Q: The target is a LytR/AlgR family response regulator transcription factor from Jiulongibacter sediminis.

Target sequence: MTTKSKNTLRFMKGKSEHRVKKEDIIRLEGKVNYTLVYTKNQSFLSSKTLKEYQYELNSSDFIRTHKSHIINRIHVISTDFQKGQGQVELRTGDKVDVSRRRLREVKRLLSPHRLTL

Starting nanobody, numbered sequentially along the chain: QVQLQESGGGLVQPGGSLRLSCAASGLTIDYYFVSWYRQAPGKERELVATTFGYEERIQYADSVKGRFTISRDNAKNTVSLQMNSLKPEDTAVYYCNLLLLVNNKLYEYWGQGTQVTVSS

This is the structural model for those sequences.
């Protein structure tokens, strides 16, 4: 299957195909055997892993903050980087943890000079 | 009212086979992610296998790959787990799990479990 657009991803709900712009993806949450994908309009349940999505998204806007979380930085409204702890707040009001081992890199990627919008 | 009933467990010799079944009522399994989990005494519940609704992808735990096969029969509203080359380490209670996302809400159902014992 040829990719129609590098800016969209395909998700399934039952037999229905939904194409979603990467900019409309807010965050992804990984579980043992599935990934929840949160978008502006609706959420999707996917059999792909966060690692697979990180590869497929192929964009510096998508930041792995935790073994269980990828966020889209264009939807970040605030950050809280206290000693040994990190949290990111998204436009939806969701607060997403940043793991200790990823804190330095996430802080660098979300600095004021790198945030857009 | 949603109910999940596992069946097909029992006592089997090492190297033997069992076929577990999960029958659902009160819903149709077609769109659900359906998983088998197992829990041995004193251990955490662990994933065994998952089928992903209408997706062709199937996932197995490494410890059961090549020995277990998950399949679904939408006409009978059941999911099965064929377990071959059974080992004492496979001894556990096996649970059926259904998962579906509807209107941004995640719905999850568990069966009561069926005992599988692999022993001489």
């Amino acid at each position: 299957m040829t990719t129609k657009s590098k800016n969209t991803l395909r998700f399934m709900k039952g037999k229905s195909e939904h194409r979603v712009k990467k900019e409309d993806i807010i965050r992804l949450e990984g579980k043992v055997n599935y990934t929840l994908v949160y978008t502006k309009n609706q959420s999707f349940l996917s059999s792909k892993t966060l690692k697979e999505y990180q590869y497929e998204l192929n964009s510096s806007d998508f930041i792995r903050t935790h073994k269980s979380h990828i966020i889209n930085r264009i939807h970040v409204i605030s950050t809280d980087f206290q000693k040994g702890q990190g949290q990111v707040e998204l436009r939806t009001g969701d607060k997403v943890d940043v793991s200790r081992r990823r804190l330095r890199e996430v802080k660098r990627l979300l600095s004021p000079h790198r945030l857009t919008l | 009212q949603v109910q999940l009933q596992e069946s097909g467990g029992g006592l089997v010799q090492p190297g033997g086979s069992l076929r577990l079944s999960c029958a659902a009522s009160g819903l149709t399994i077609d769109y659900y992610f359906v998983s088998w989990y197992r829990q041995a005494p004193g251990k955490e519940r662990e994933l065994v296998a998952t089928t992903f609704g209408y997706e062709e992808r199937i996932q197995y735990a490494d410890s059961v790959k090549g020995r277990f096969t998950i399949s679904r029969d939408n006409a009978k509203n059941t999911v099965s787990l064929q377990m071959n080359s059974l080992k004492p380490e496979d001894t556990a209670v096996y649970y059926c799990n259904l998962l579906l996302l509807v209107n941004n809400k995640l719905y999850e159902y568990w069966g009561q479990g069926t005992q599988v014992t692999v022993s001489s």

All structures and binding outcomes here are computed predictions, not measurements.

What does the nanobody mutation Leu100Tyr, in CDR3, do?

A: Predicted affinity is essentially unchanged. Leucine only grazes the target's Leu45, and the larger tyrosine does the same, so the ring seems to add nothing useful. The starting design remains the template, the best design so far, on which each candidate is built.

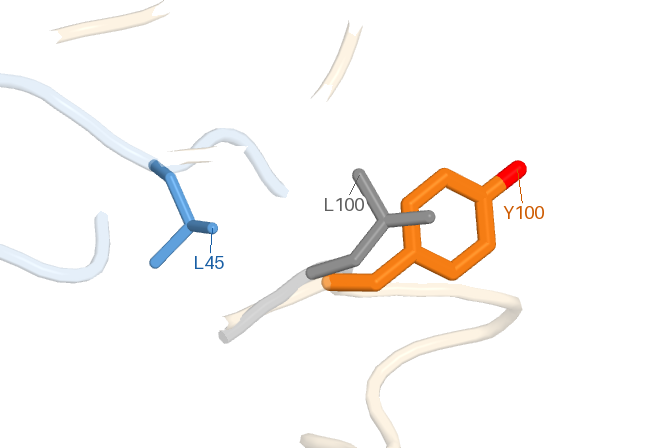
Leu100Tyr near target Leu45, with the old side chain gray, the new one orange and target residues blue. These views use one predicted model apiece and draw its polar contacts as dashes; some don't hold up in repeat predictions, and the text doesn't count them.

Q: What about Leu99Val, next door?

A: This candidate is predicted to bind more tightly and becomes the template. Both leucine and valine rest against the target's Tyr34 and Leu45. The shorter, beta-branched valine may fit that hydrophobic surface more comfortably, though the contacts themselves show no difference.

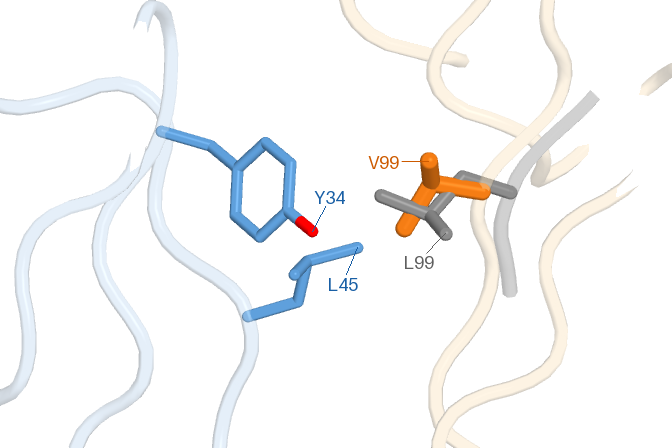
Leu99Val with target Tyr34 and Leu45.

Q: How does Phe33Leu in CDR1 fare with Phe52Tyr and Arg57Leu in CDR2?

A: Predicted affinity falls, so the template stays. Leu33 keeps the phenylalanine's contacts with target Tyr34 and Leu45 but loses Ser46. Tyr52 still touches target Ser47, and adds contact with Leu45 and a hydrogen bond to its backbone. Leu57 also stays against Ser47 but, being uncharged, gives up the salt bridge to target Glu52. The losses may outweigh the gains, but no mutation can be singled out.

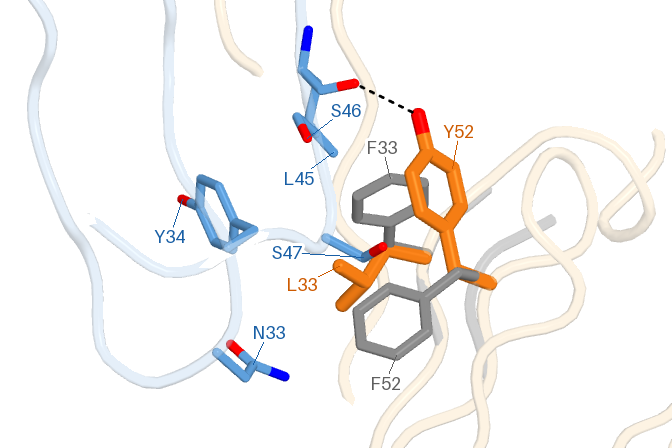
Phe33Leu and Phe52Tyr with target Asn33, Tyr34, Leu45, Ser46 and Ser47.

Q: And Tyr31Asp and Ser35Ala in CDR1, with Val99Ala?

A: Together they are predicted to diminish binding, and they are dropped. Tyr31 lies against target Gly14, which aspartate hardly reaches. Ala35 has no hydroxyl to hydrogen bond with target Asn33, and the nanobody's Thr50 loses its bond to that residue too. Ala99 keeps target Tyr34 but falls short of Leu45. New contacts elsewhere apparently do not make up for these smaller side chains.

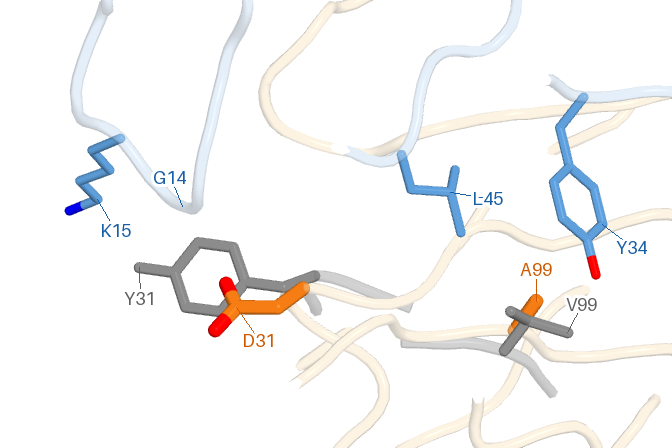
Val99Ala and Tyr31Asp with target Gly14, Lys15, Tyr34 and Leu45.

Q: What happens when Phe33Val joins Tyr54Phe and Glu55Asp in CDR2?

A: Predicted affinity rises, and all three enter the template. Tyr54 lies against target Lys15, whereas Phe54 settles among Met12, Leu45, Ser46 and Ser47. Val33 keeps target Leu45 but gives up Tyr34 and Ser46, and Asp55 preserves the hydrogen bond to Ser47. Plausibly the smaller residue 33 makes room for a ring that, without its hydroxyl, is easier to bury. The mutations arrive together, so the credit is shared.

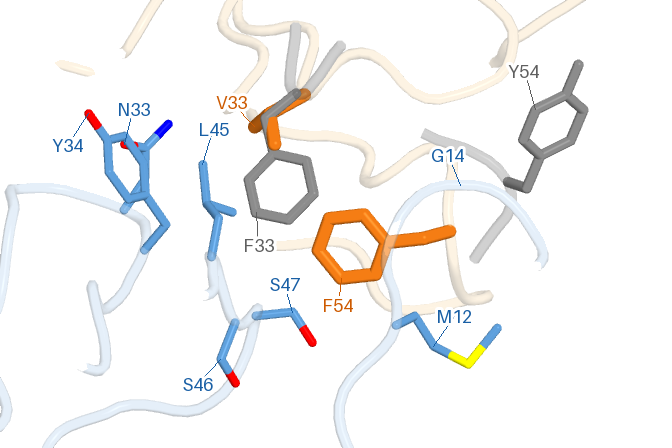
Tyr54Phe and Phe33Val with target Met12, Gly14, Tyr34, Leu45, Ser46 and Ser47.

Q: What does Asn104Asp do in CDR3?

A: It leaves predicted binding about where it is, and the template stands. Aspartate keeps the asparagine's hydrogen bond to the backbone of target Ser43 while losing contact with Gln42. The negative charge brings no evident benefit here.

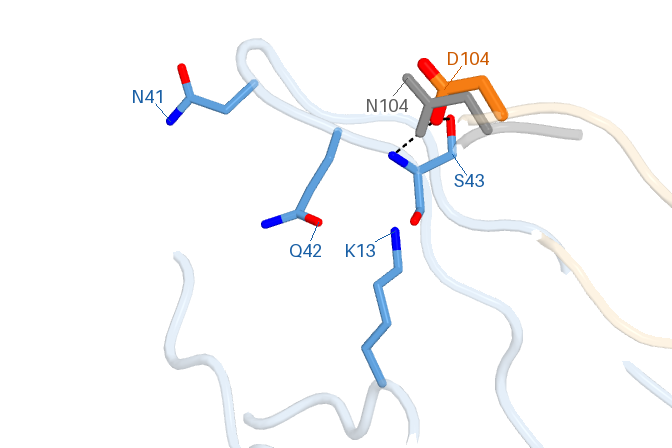
Asn104Asp with target Lys13, Asn41, Gln42 and Ser43.

Q: And Arg57Thr?

A: Predicted affinity holds steady, so the template is kept. Arginine lies along target Ser47 and Lys48 and forms a salt bridge with Glu52. Threonine retains only Ser47, but hydrogen bonds to it. The salt bridge therefore looks dispensable, at least when another polar contact takes its place.

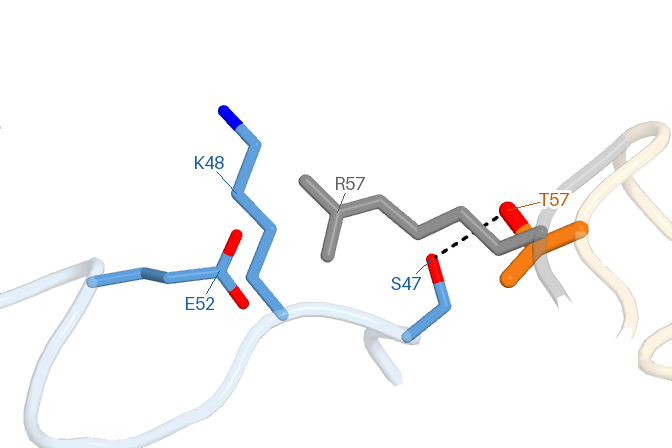
Arg57Thr with target Ser47, Lys48 and Glu52.

Q: What comes of pairing Val33Leu with Phe54Leu?

A: The pair is predicted to bind more weakly and is set aside. Residue 33 moves from target Leu45 to Tyr34. Leu54 touches only Leu45, losing the phenylalanine's contacts with target Met12, Ser46 and Ser47. This suggests that hydrophobicity alone cannot replace the broad ring, although the bulkier residue 33 may also contribute.

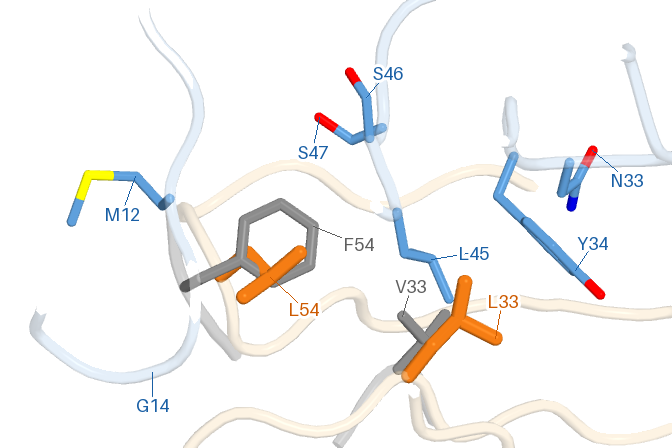
Phe54Leu and Val33Leu with target Met12, Tyr34, Leu45, Ser46 and Ser47.

Q: How about Glu56Gly in CDR2 with Asn104Asp?

A: This combination is predicted to boost binding, and both mutations carry forward. Neither form of residue 56 has a lasting target contact, and Asp104, like asparagine, touches target Gln42 and bonds to the Ser43 backbone. Since Asn104Asp alone is neutral on the same template, the gain points to Gly56 or to the pairing. The contacts do not explain it, but glycine might ease the loop's turn.

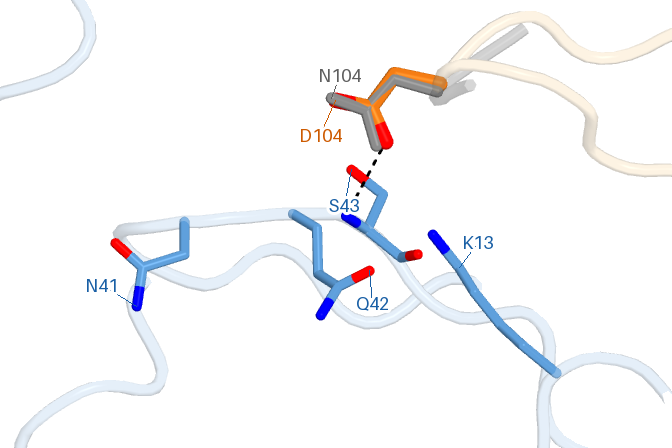
Asn104Asp with target Lys13, Asn41, Gln42 and Ser43.

Q: What about Thr28Ser in CDR1 with Val102Pro in CDR3?

A: There is no real change in predicted affinity, and neither is adopted. Neither position engages the target before or after. Nearby contacts shuffle: the nanobody's Val99 and Leu101 pick up target Leu45 and Leu36, while its Val33 and Leu106 lose Leu45 and Tyr34.

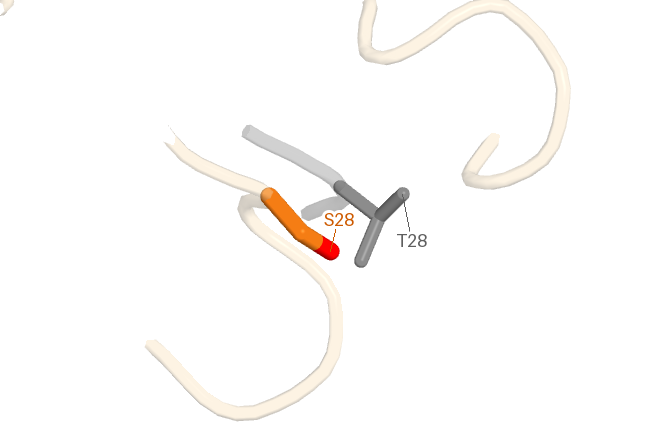
Thr28Ser, with no target residue close enough to draw.

Q: And Leu100Gln?

A: The candidate is predicted to bind about as well as the template, which stays. Neither leucine nor glutamine holds a contact with the target, which may be why a polar side chain is tolerated here.

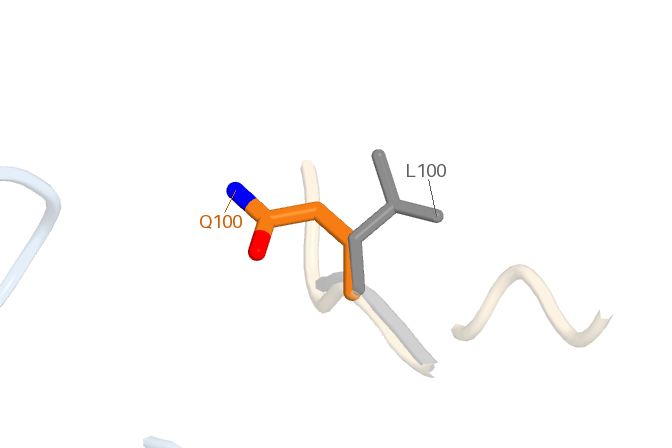
Leu100Gln, with no target residue near enough to show.

Q: What do Asp30Glu, Tyr31Asp and Val33Ala do together in CDR1?

A: They are predicted to weaken binding and are not kept. Glu30 just brushes target Lys15, where aspartate makes no contact. Asp31 loses the tyrosine's hold on target Gly14 and Lys15, and Ala33 no longer reaches Leu45. The nanobody's Leu106 also leaves target Tyr34 and Leu36. Acidic groups near a lysine seem a poor exchange for so much close packing.

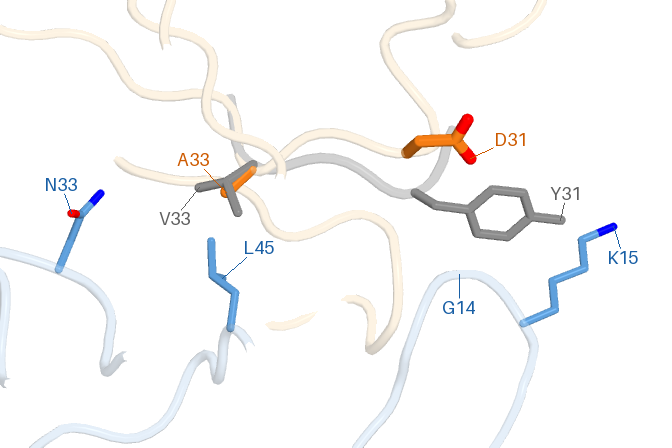
Tyr31Asp and Val33Ala with target Gly14, Lys15, Asn33 and Leu45.

Q: How does a candidate with Ser35Lys, Phe54Met and Leu101Ala fare?

A: Its predicted affinity falls sharply, and the template is retained. No reliable binding arrangement emerges, so only the old contacts are known. Ser35 hydrogen bonds to target Asn33, Phe54 covers Met12 and Leu45 through Ser47, and Leu101 in CDR3 lies along Ser43, Phe44 and Leu45. A long lysine could crowd the first site, while methionine and alanine could underfill the others.

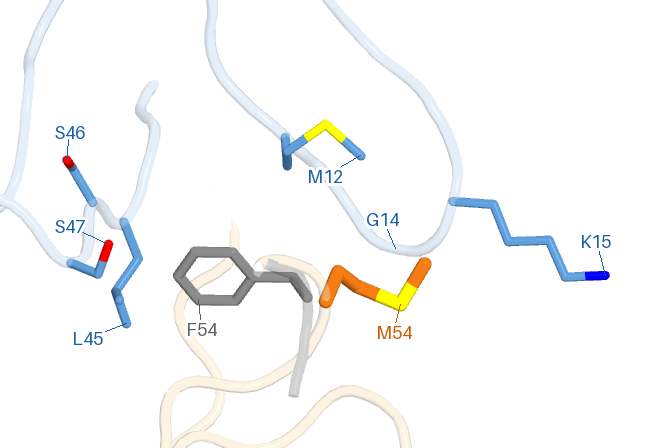
Phe54Met, laid onto the template's pose, with target Met12, Gly14, Lys15, Leu45, Ser46 and Ser47.

Q: What about Phe52Pro with Arg57Thr?

A: This candidate is predicted to bind much more weakly and is dropped. Phe52 rests against target Tyr34 and Ser47, but proline only skims Ser47. Thr57 likewise makes scant contact with Ser47 and has no salt bridge to target Glu52. The nanobody's Phe54 also loses target Leu45 and Ser46, and its Thr50 loses the bond to Asn33. Arg57Thr alone is neutral on an earlier template, so proline is the likelier cause, perhaps distorting CDR2 as well as removing a ring.

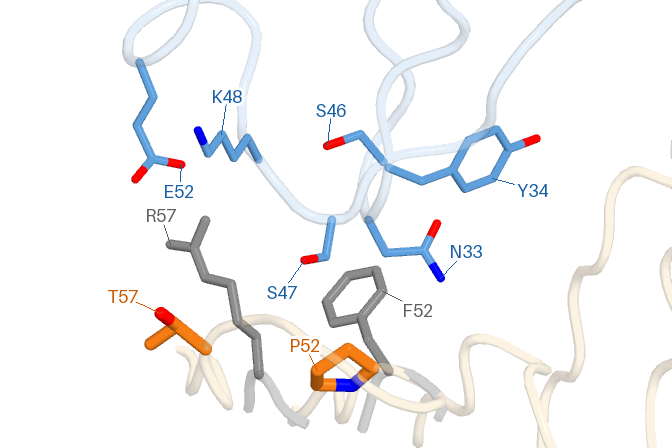
Arg57Thr and Phe52Pro with target Tyr34, Ser46, Ser47, Lys48 and Glu52.

Q: And Gln59Ser in CDR2 with Leu101His?

A: Predicted binding is little altered, so the template stands. Serine loses the glutamine's hydrogen bond to the backbone of target Ser47. Histidine keeps the leucine's contacts with target Ser43, Phe44 and Leu45 and adds a hydrogen bond to Ser43. The two effects may cancel, or both may be small.

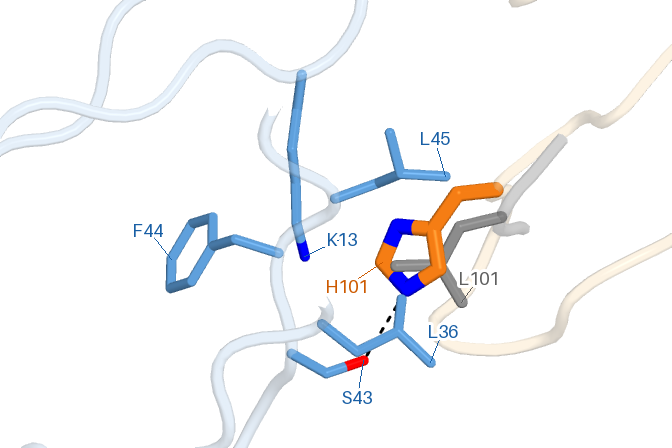
Leu101His with target Lys13, Leu36, Ser43, Phe44 and Leu45.

Q: What follows from Phe54His, Asp55His and Asp104Gly?

A: A large drop in predicted affinity follows, and none is kept. His54 holds none of the phenylalanine's contacts, and His55 loses the hydrogen bond to target Ser47. Gly104 gives up target Gln42 and the bond to the Ser43 backbone, only grazing that residue. A polar ring may suit the Met12 and Leu45 surface poorly, but CDR2 and CDR3 lose their grip together, so the cause is unresolved.

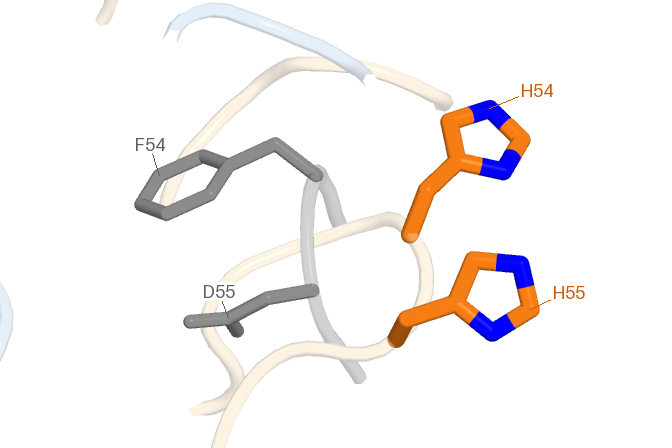
Phe54His and Asp55His, with the template laid onto the candidate's pose and no target residue close enough to draw.

Q: How do Val33Ala, Phe54Arg and Asp104Glu work out?

A: They are predicted to diminish binding greatly, leaving the template in place. Ala33 loses target Leu45, and Arg54 abandons the phenylalanine's site to lie against Lys15. The longer Glu104 keeps the aspartate's contacts and adds a salt bridge to target Lys13 and further bonding to Ser43. These polar gains apparently cannot repay the loss of hydrophobic contact.

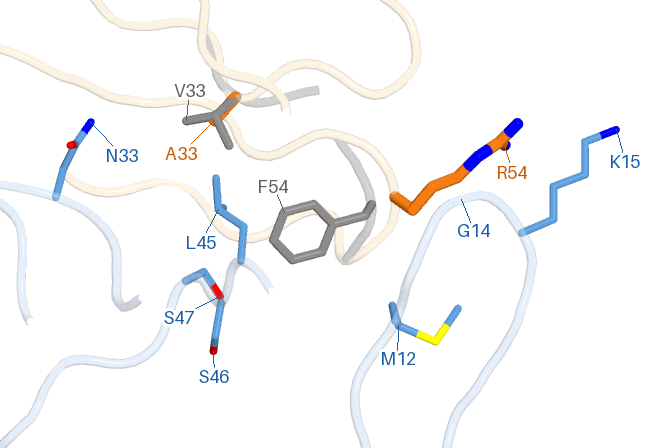
Phe54Arg and Val33Ala with target Met12, Gly14, Lys15, Leu45, Ser46 and Ser47.

Q: What about Phe54Lys, Arg57Pro and Leu101Arg?

A: Predicted affinity falls steeply, and the candidate is discarded. The prediction settles on no trustworthy complex, so new contacts are unknown. In the template, Phe54 and Leu101 both cover target Leu45, and Arg57 pairs with target Glu52. Positive charges probably suit this greasy, lysine-flanked patch badly, and proline may also strain CDR2.

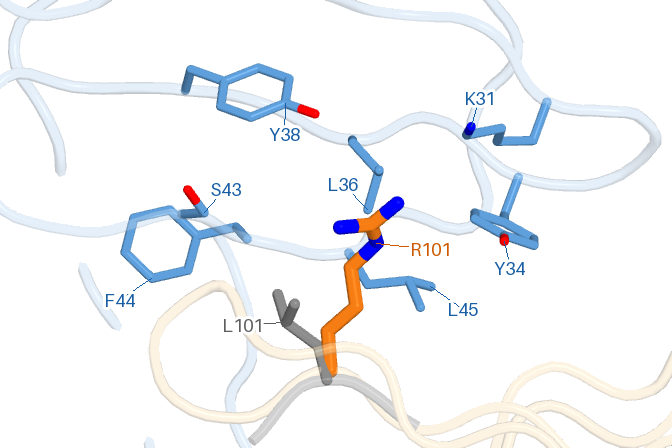
Leu101Arg, laid onto the template's pose, with target Lys31, Tyr34, Leu36, Ser43, Phe44 and Leu45.

Q: And Tyr32Glu in CDR1 with Leu100Ile and Val102Pro?

A: This candidate is predicted to bind more tightly and becomes the template. Residues 32 and 102 make no lasting target contact in either form, and Ile100 newly grazes target Leu45. The nanobody's Val99, Leu101 and Asp104 gain packing against target Leu45, Leu36 and Ser43, respectively, while Val33 loses Leu45 and Phe54 loses Ser47. The same gains appear in the neutral candidate carrying Val102Pro, so they do not explain the improvement. Loop shape or added negative charge might contribute.

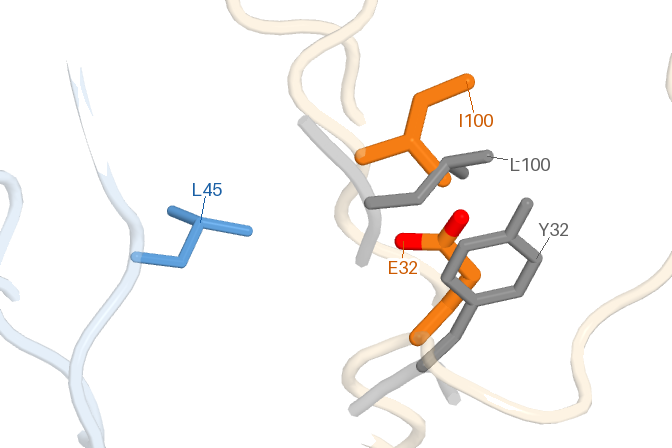
Leu100Ile and Tyr32Glu with target Leu45.

Q: Which design is best overall?

A: That last template, which is predicted to bind far more tightly than the start, with a confidently modelled interface. It carries Tyr32Glu, Phe33Val, Tyr54Phe, Glu55Asp, Glu56Gly, Leu99Val, Leu100Ile, Val102Pro and Asn104Asp.

Its sequence: QVQLQESGGGLVQPGGSLRLSCAASGLTIDYEVVSWYRQAPGKERELVATTFGFDGRIQYADSVKGRFTISRDNAKNTVSLQMNSLKPEDTAVYYCNLVILPNDKLYEYWGQGTQVTVSS

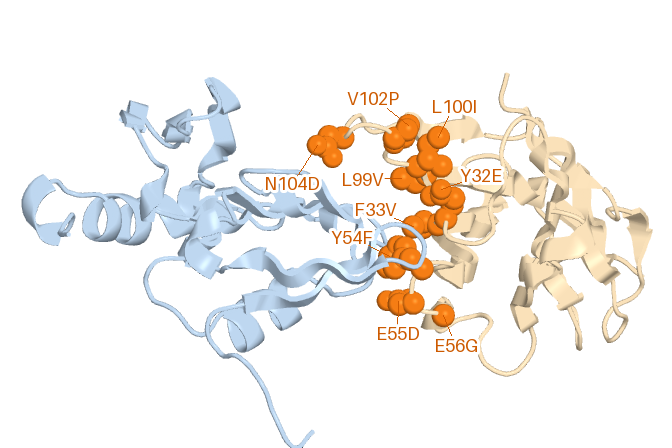
The final complex, with the target pale blue, the nanobody pale orange and side chains that differ from the start as orange spheres.

Q: What does this target want from a binder?

A: The predictions favor hydrophobic cover of the target's Leu45 and the neighboring Met12, Tyr34 and Leu36. On the nanobody, that means phenylalanine at 54, a compact valine at 99 and leucine at 101, where histidine also seems tolerated. Phe52 and Leu106 add contact with target Tyr34, and Tyr31 lies over Gly14 and Lys15. Valine at 33 accompanies the best designs, perhaps by leaving room for Phe54.

Around this core, the favored designs keep short polar side chains. Ser35 and Thr50 hydrogen bond to target Asn33, which the framework's Leu47 also touches, and Asp55 bonds to Ser47. Asp104 binds the Ser43 backbone and, in the final design, forms a salt bridge with target Lys13. Nanobody positions 57 and 100 are more forgiving, and glycine at 56 appears helpful without touching the target.

The predictions disfavor candidates that replace Phe54, especially with a polar or positive residue, as well as those with proline at 52 or 57, aspartate at 31, or leucine or alanine at 33. The same goes for lysine at 35, alanine at 35, 99 or 101, and arginine at 101. These warnings all come from combined mutations, so individual blame is uncertain, but they suggest preserving the hydrophobic core before adding polar contacts at its edge.